Fitting a minibinder to a Roadblock/LAMTOR2 domain

This site poses a mixed chemical problem: a strand edge offers backbone hydrogen bonds, while beside it lies a nonpolar surface, formed by helix and sheet and bordered by charged side chains. The target is a Roadblock/LAMTOR2 domain-containing protein from a Verrucomicrobiales bacterium, and the sequence shown may be just one domain of it. All structures and outcomes here are model predictions, not experimental measurements.

Target sequence: MTPETRSANLNALRKSGSIYGVMLQRDQEVIYSNLPFTSDKARELSVVTDDIVCFYTKDGQVLDQLSFRYDGGNLVILLKEHHRLVVLHHSAEEVDSIAEAATSFLCDYLTGEAISSFMGSS

Starting 70-residue minibinder: QETFYVELRYTDEDGKTITRYISMDLDDNYFRVEPLDDDESEEELEELIELARKLMEVLDEEFEEEEEEE

Structure prediction before any mutation:
């Protein structure tokens, strides 16, 4: 997936619901963020989310989805291999639809990344 | 006092989906996580609580409604 296509797909994901923003990370590395965060703050978030994911990742069990809900907001994380798509949203009732759209994006991203690697890009 | 509701969704070795629901009460002096996993030690639980506090602090700075001017 090219950078331009990735940005367009992430913007489309943001418009699919009551979403404040999204962040794509690989382990602790921020790949893309349209959150209203500084890069330092986004890195803080990526480190914390990866630590939580690793805390709950155990042999024999694959963590697919992690959702947080509290008075300050809602956060859902979709996981595939080393990638996490972190979605901030404001409607707990929309978690299922948001998770479905986010999962579709993440699957498309991983497919596009593999194609890029095949074509000899870094 | 802040309460986190957490949903964890896994796929186990047999390909079954397992959903775990957790409630975390976070306060300046106390914390509580229910229910506890059989495999979690007290030290691991304290780490989870600290991670949840850090997450909340990051998110609250961006979405905080508290106005110190008023």
């Amino acid at each position: 997936m090219t950078p331009e296509t990735r940005s367009a797909n992430l913007n489309a994901l943001r418009k699919s619901g009551s979403i404040y923003g999204v962040m794509l990370q690989r382990d602790q590395e921020v790949i893309y963020s349209n959150l209203p965060f500084t890069s330092d703050k986004a890195r803080e978030l990526s480190v914390v989310t990866d630590d939580i994911v690793c805390f709950y990742t155990k042999d024999g069990q694959v963590l697919d989805q992690l959702s947080f809900r509290y008075d300050g907001g809602n956060l859902v994380i979709l996981l595939k291999e080393h990638h996490r798509l972190v979605v901030l949203h404001h409607s707990a009732e929309e978690v299922d639809s948001i998770a479905e759209a986010a999962t579709s994006f993440l699957c498309d991203y991983l497919t596009g990344e593999a194609i890029s690697s095949f074509m000899g890009s870094s | 006092q802040e309460t986190f509701y957490v949903e964890l969704r896994y796929t186990d070795e047999d390909g079954k989906t397992i959903t775990r629901y957790i409630s975390m009460d976070l306060d300046d002096n106390y914390f509580r996580v229910e229910p506890l996993d059989d495999d979690e030690s007290e030290e691991e639980l304290e780490e989870l609580i600290e991670l949840a506090r850090k997450l909340m602090e990051v998110l609250d700075e961006e979405f905080e409604e508290e106005e110190e001017e008023e």

The binder pairs its first strand with the target's strand edge and lays a helix alongside. Each step edits the current lead, the best design so far, which begins as the starting sequence.

Q: Step 1 is E7K+D37N+L51N. Binder Glu7 pairs its backbone with target Ser67, binder loop residue Asp37 has no stable partner, and binder Leu51, in the helix, rests on target Asp51 and Ile52. What happens?

A: The combination is predicted to be neutral and is not kept. Lys7 adds a salt bridge to target Asp96, Asn37 grazes target Lys58, and Asn51 still meets target Ile52. These positions seem tolerant, although gains and losses could cancel.

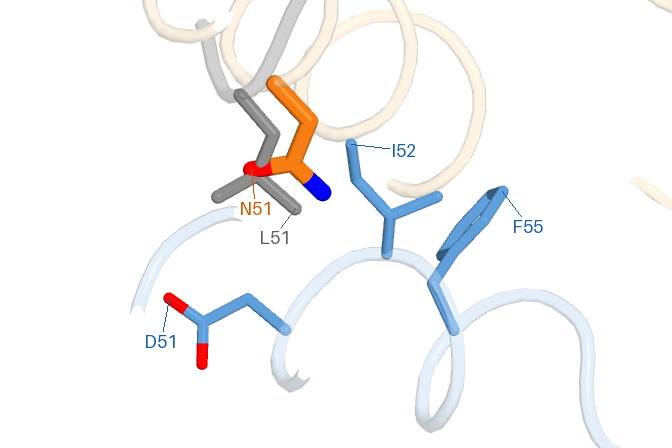
L51N beside target Asp51, Ile52 and Phe55, with the old side chain gray, the new one orange and target residues blue. In every panel, a dashed line is a polar contact in that particular model; the description keeps to bonds found in a majority of the models.

Q: Step 2, L51F, puts an aromatic ring where the same leucine meets target Asp51 and Ile52. How does it fare?

A: Predicted affinity holds steady, so Leu51 stays. The ring reaches target Val48, Ile52, Phe68 and Leu75, but binder Leu48, Val58 and Leu59 each give up a contact. Packing may simply be redistributed.

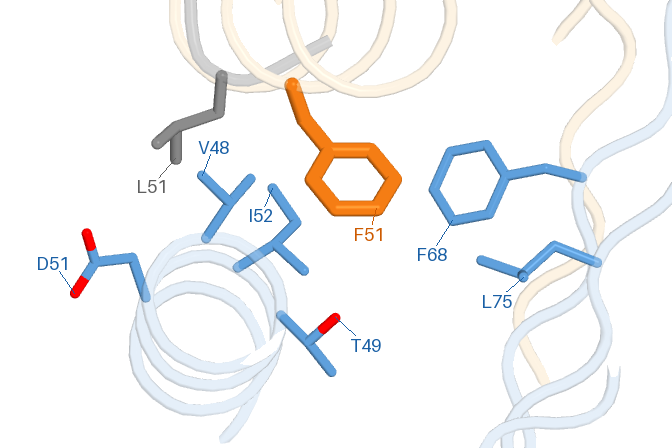
L51F among target Val48, Asp51, Ile52, Phe68 and Leu75.

Q: Step 3 is F4H+Y10R+E40M. On the binder's first strand, Phe4 touches target Phe68 and Tyr70, and Tyr10 touches target Gln61, Val62 and Leu63. Binder loop residue Glu40 brushes target Phe55. Which way does the prediction move?

A: Predicted affinity falls, and the edits are dropped. His4 loses target Phe68, Arg10 hydrogen-bonds to target Gln61 but packs only against Leu63, and Met40 finds no lasting partner. Backbone bonds to target Val62 and Asp64 also disappear, suggesting that replacing the aromatics loosens the strand pairing.

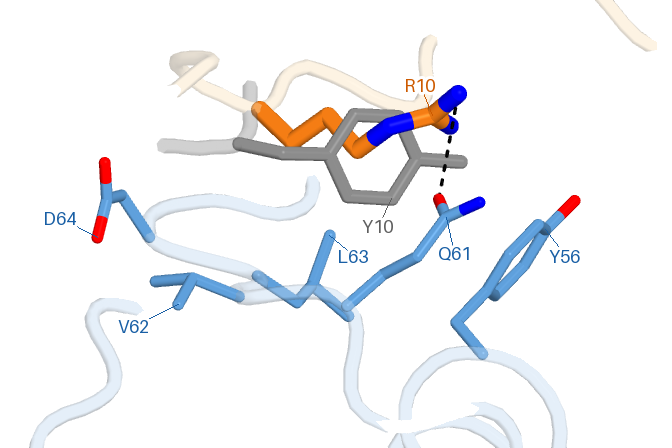
Y10R near target Tyr56, Gln61, Val62 and Leu63.

Q: Binder Ile22, on the second strand, leans on target Tyr56. What does I22E do in step 4?

A: It is predicted to be harmless, and the current lead stands. Glu22 still lies against target Tyr56 and now hydrogen-bonds to it. A tyrosine offers both a ring and a hydroxyl, which may be why either partner serves.

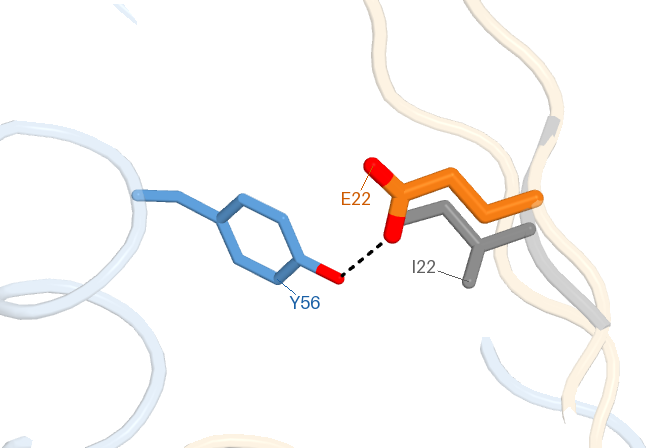
I22E next to target Tyr56.

Q: Binder Leu8, on the first strand, contacts target Tyr56, Leu63 and Leu66. What follows from L8I in step 5?

A: This edit is predicted to be neutral, and Leu8 remains. Ile8 keeps target Tyr56 and Leu66 while losing Leu63. A nonpolar side chain of equal size apparently does much the same job.

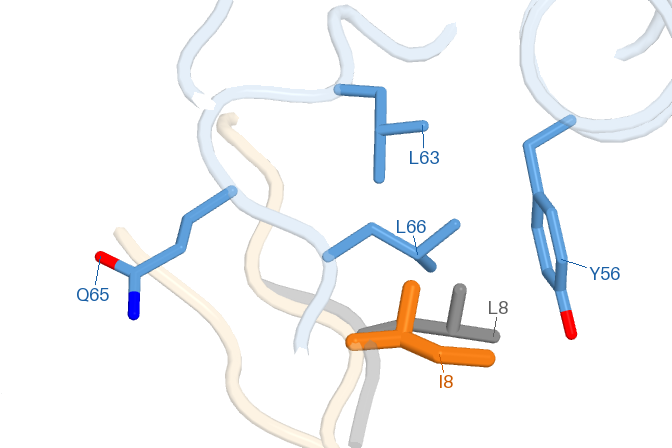
L8I with target Tyr56, Leu63 and Leu66.

Q: Step 6 is L55F, at a binder helix position where leucine touches target Phe68. What is the effect?

A: Predicted affinity rises, and this design becomes the current lead. Binder Phe55 contacts target Leu45, Val48, Ile52, Leu66, Phe68 and Ile77. The ring probably fills a nonpolar pocket between helix and sheet that leucine leaves partly empty, outweighing a lost hydrogen bond from binder Asp60 to target Tyr70.

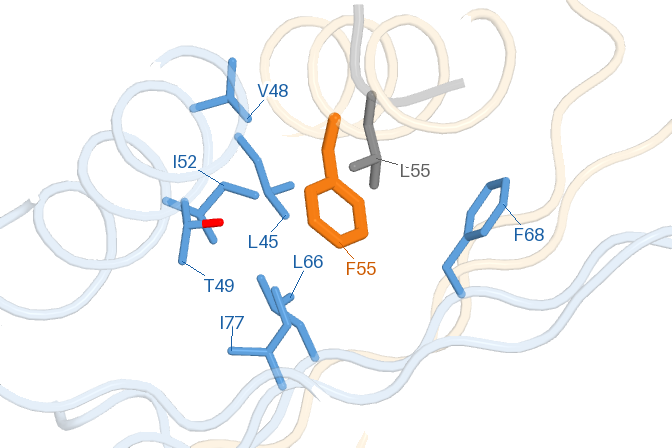
L55F among target Leu45, Val48, Ile52, Leu66, Phe68 and Ile77.

Q: Step 7 is F4W+L8R+R9Y. Binder Phe4 lies on target Phe68 and Tyr70, binder Leu8 on target Tyr56, Leu63 and Leu66, and binder Arg9 pairs with target Asp64 and Gln65. How does the design respond?

A: It is a far poorer predicted binder and is set aside. The new residues keep largely the same neighbors, though Tyr9 loses a hydrogen bond to target Gln65, and binder Phe55 loses target Leu66 and Ile77. Placing the charge of Arg8 among leucines is a plausible cause, but no edit is isolated.

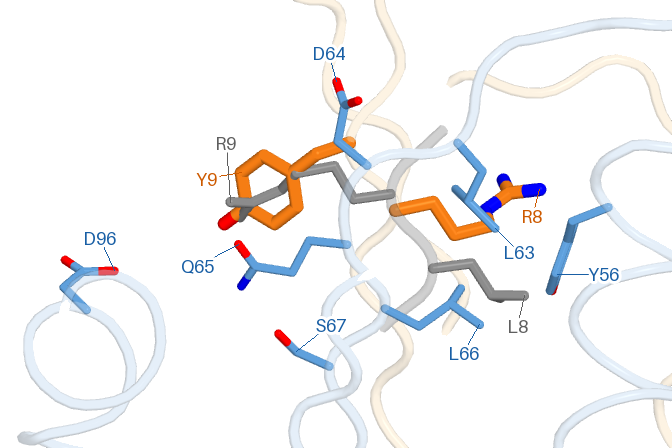
L8R+R9Y near target Tyr56, Leu63, Asp64, Gln65 and Leu66.

Q: Besides pairing through its backbone, binder Arg9 packs against and hydrogen-bonds to target Gln65. What comes of R9A in step 8?

A: Predicted affinity is about unchanged, and the edit is not adopted. Ala9 loses the side-chain contacts but keeps the backbone bonds to target Asp64 and Gln65, so the backbone seems to be what counts here.

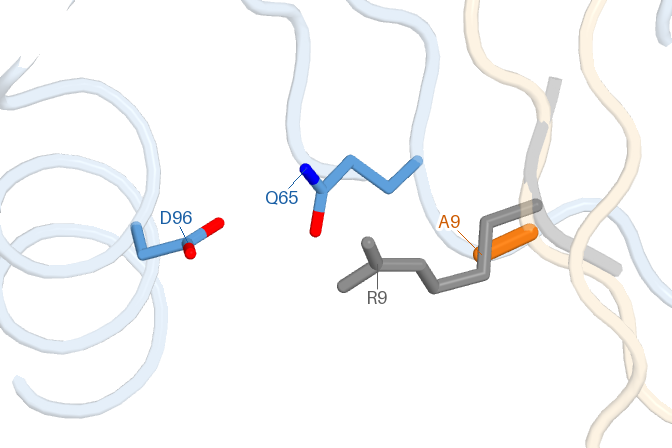
R9A with target Gln65 and Asp96.

Q: Step 9 is Y5P+L8A+F55Q. Binder Tyr5 pairs its backbone with target Arg69, binder Leu8 meets target Tyr56, Leu63 and Leu66, and binder Phe55 occupies the pocket beside target Phe68. What is the result?

A: Predicted affinity falls sharply, and the current lead is retained. The binder shifts position: Pro5 loses the backbone pairing, Ala8 only skims the target, and Gln55 holds no contact. Proline has no amide hydrogen to donate and the other edits remove nonpolar bulk, so all three could contribute.

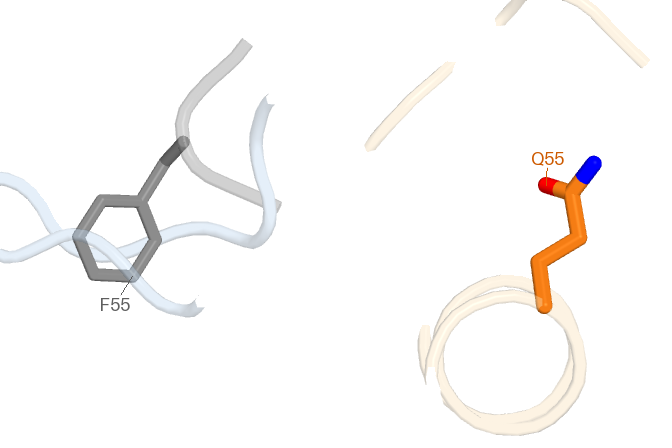
F55Q, with the old binder overlaid on the new pose and no target residue near enough to draw.

Q: Step 10 is E7D+V58I+E66L. Binder Glu7 hydrogen-bonds to target Ser67. In the binder helix, Val58 touches target Glu44 and Leu45, while Glu66 has no regular partner. How does this set compare?

A: It is predicted to be beneficial, and all three edits join the current lead. Asp7 keeps its bonds and adds a salt bridge to target Arg69, Ile58 meets target Glu44 and Val48, and binder Leu66 reaches target Pro36. Binder Leu59 also gains target Phe37. Charge pairing and extra nonpolar contact may both help.

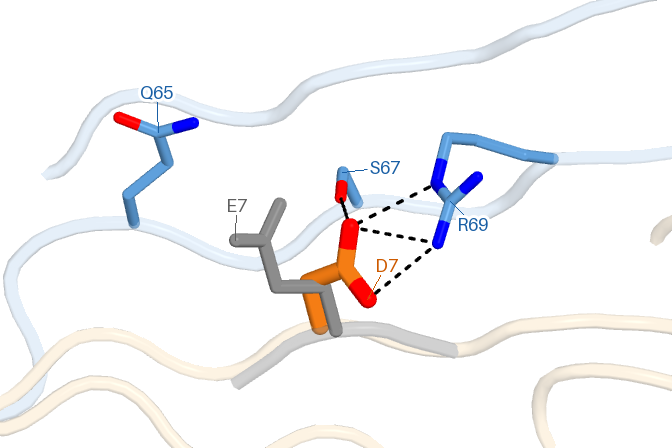
E7D beside target Gln65, Ser67 and Arg69.

Q: Step 11 is D7T+Y10Q+I58Y. Binder Asp7 engages target Ser67 and Arg69, binder Tyr10 rests on target Tyr56, Gln61 and Leu63, and binder Ile58 on target Glu44 and Val48. What should be expected?

A: The set is predicted to be strongly deleterious and is discarded. Thr7 keeps only its backbone pairing. Gln10 stays against the target and hydrogen-bonds to its Gln61 and Tyr56 backbone, while Tyr58 bonds to target Glu44 and trades Val48 for Leu45. The new hydrogen bonds apparently cannot offset the lost salt bridge and altered packing.

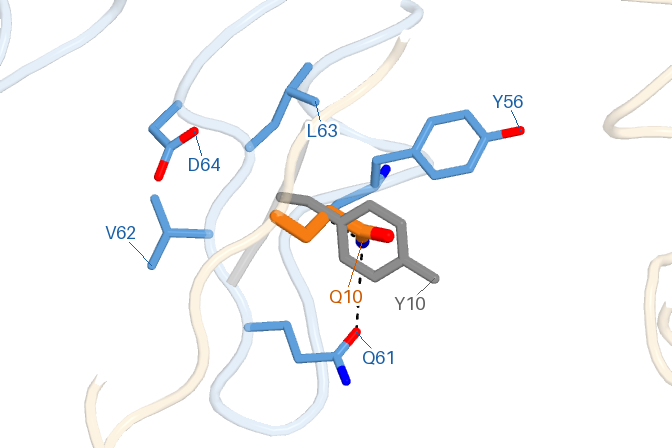
Y10Q with target Tyr56, Gln61, Val62 and Leu63.

Q: Step 12 is E2R+Y10Q+L59M. Binder Glu2, in a loop, touches target Tyr70 near the like charge of Asp71. Binder Tyr10 sits as before, and binder helix residue Leu59 contacts target Phe37, Leu45, Phe68 and Leu75. Where does this leave the design?

A: Predicted affinity falls steeply, so nothing carries forward. Arg2 still touches target Tyr70, and Gln10 repeats its hydrogen bonds. Met59 keeps target Phe37 but swaps its other partners for Tyr70 and Leu88. Every design lacking Tyr10 has fared worse, which points toward that ring, although it is never changed alone.

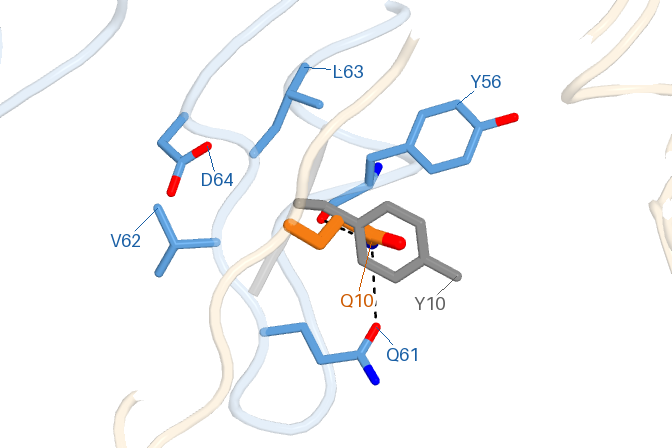
Y10Q in this design, near target Tyr56, Gln61, Leu63 and Asp64.

Q: Step 13 is E2R alone, replacing the binder glutamate beside target Tyr70 and Asp71. What does reversing the charge do?

A: The edit is predicted to be neutral, and Glu2 stays. Arg2 settles on no target residue, so relieving the repulsion seems to offer little. The loss in step 12 therefore more likely comes from Y10Q, L59M or both.

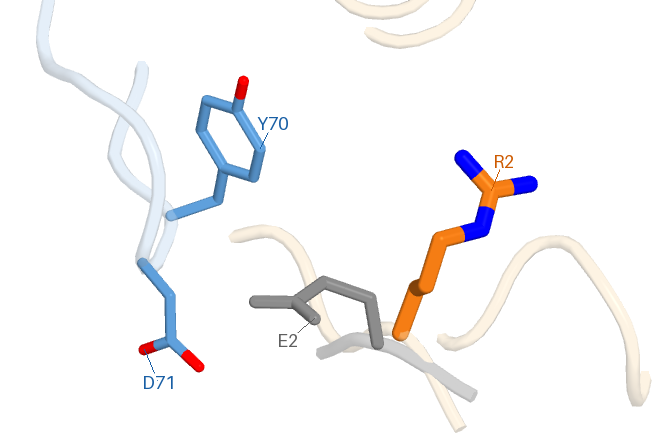
E2R near target Tyr70 and Asp71.

Q: Step 14 is M56I+E67A+E70N. In the binder helix, Met56 contacts target Phe68 and Glu67 grazes target Tyr70 and Gly72, while the binder's terminal Glu70 has no stable contact. How does this one turn out?

A: It is a better predicted binder and becomes the current lead. Ile56 still touches target Phe68, Ala67 and Asn70 have no steady partners, and binder Leu8 loses target Tyr56. These contacts do not explain the gain.

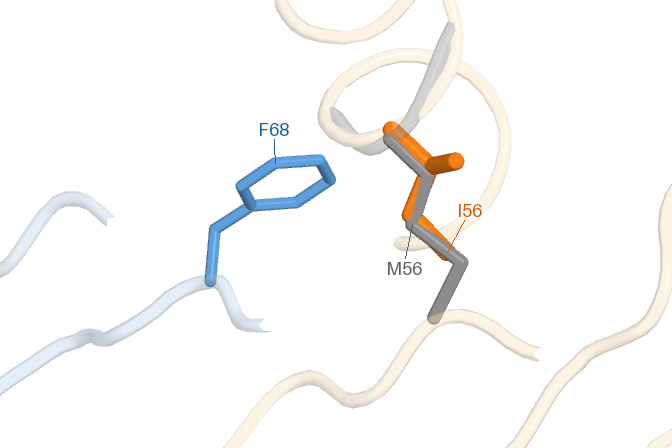
M56I beside target Phe68.

Q: Step 15 is V6F+E40L+E47P. Binder strand residue Val6 lightly touches target Leu66 and Ser67, and binder Glu40 brushes target Phe55. Binder Glu47, in the helix, lies on that same ring and forms a salt bridge with target Lys58. What is the outcome?

A: The edits are predicted to be very harmful and are left behind. Phe6 reaches target Ile52, Leu66 and Phe68, Leu40 has no lasting contact, and Pro47 loses the salt bridge and most of its packing. Proline may distort the helix, and Phe6 may crowd the pocket used by binder Phe55.

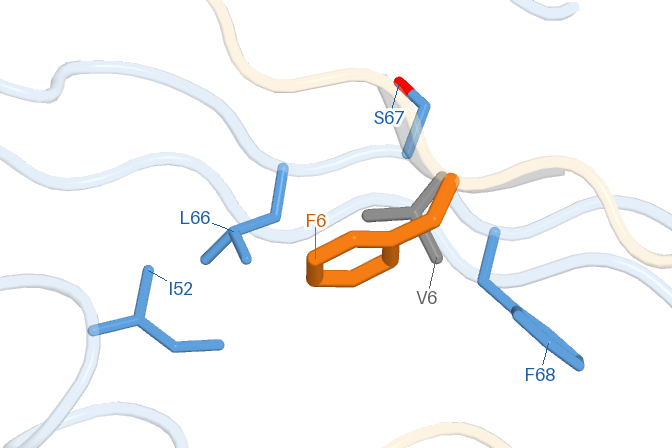
V6F among target Ile52, Leu66, Ser67 and Phe68.

Q: Step 16 is T11S+I58A+L66P. Binder Thr11 pairs its backbone with target Val62 and hydrogen-bonds to Asp64, binder Ile58 meets target Glu44 and Val48, and binder Leu66 touches target Pro36. What do these edits bring?

A: The design is a much poorer predicted binder, so the current lead stands. Ser11 loses the bond to target Asp64, Ala58 loses target Val48 while gaining a backbone bond to Lys41, and Pro66 leaves target Pro36. Binder Leu59 also loses target Phe37. Thinner packing and a proline in the helix probably share responsibility with the lost bond.

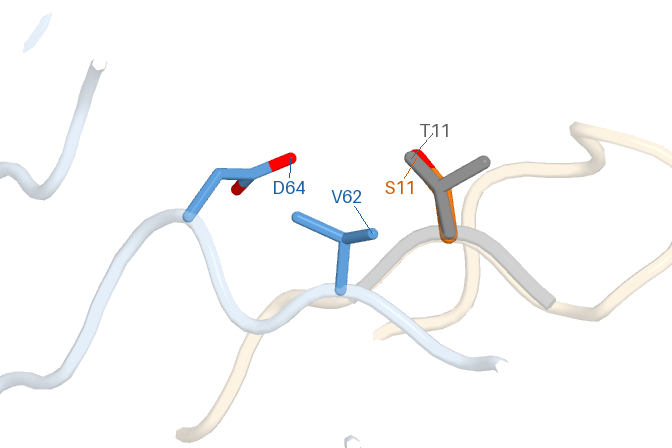
T11S next to target Val62 and Asp64.

The best design overall comes from step 14. It carries E7D+L55F+M56I+V58I+E66L+E67A+E70N and is a far better predicted binder than the start.

Final sequence: QETFYVDLRYTDEDGKTITRYISMDLDDNYFRVEPLDDDESEEELEELIELARKFIEILDEEFEELAEEN

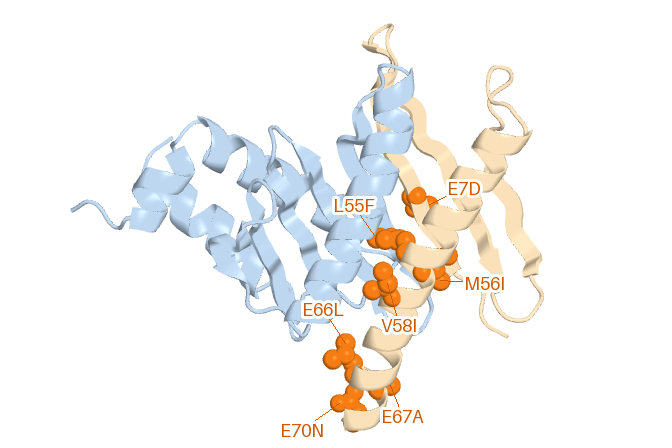
The final complex, with the target pale blue, the binder pale orange and side chains that differ from the start as orange spheres.

The predictions favor a binder whose strand pairs with the target edge from Val62 to Arg69, using the backbone at binder positions 5, 7, 9 and 11, and whose helix fills the adjoining nonpolar pocket. Phenylalanine at binder position 55 is the one gain traced to a single edit. Less directly, they favor aromatics at binder positions 4 and 10, leucine or isoleucine at 8, and aliphatic side chains at 56, 58, 59 and 66, with Asp7 facing target Arg69, Thr11 facing target Asp64 and Glu47 facing target Lys58. Binder positions 2, 9, 22 and 51 tolerate the side-chain changes tried there singly.

The changes to avoid are all inferred from combined edits. The predictions disfavor proline in the pairing strand or the helix, a charged or tiny residue at binder position 8, polar replacements for the rings at 10 and 55, a bulky ring at 6, and a much larger or smaller side chain at 58.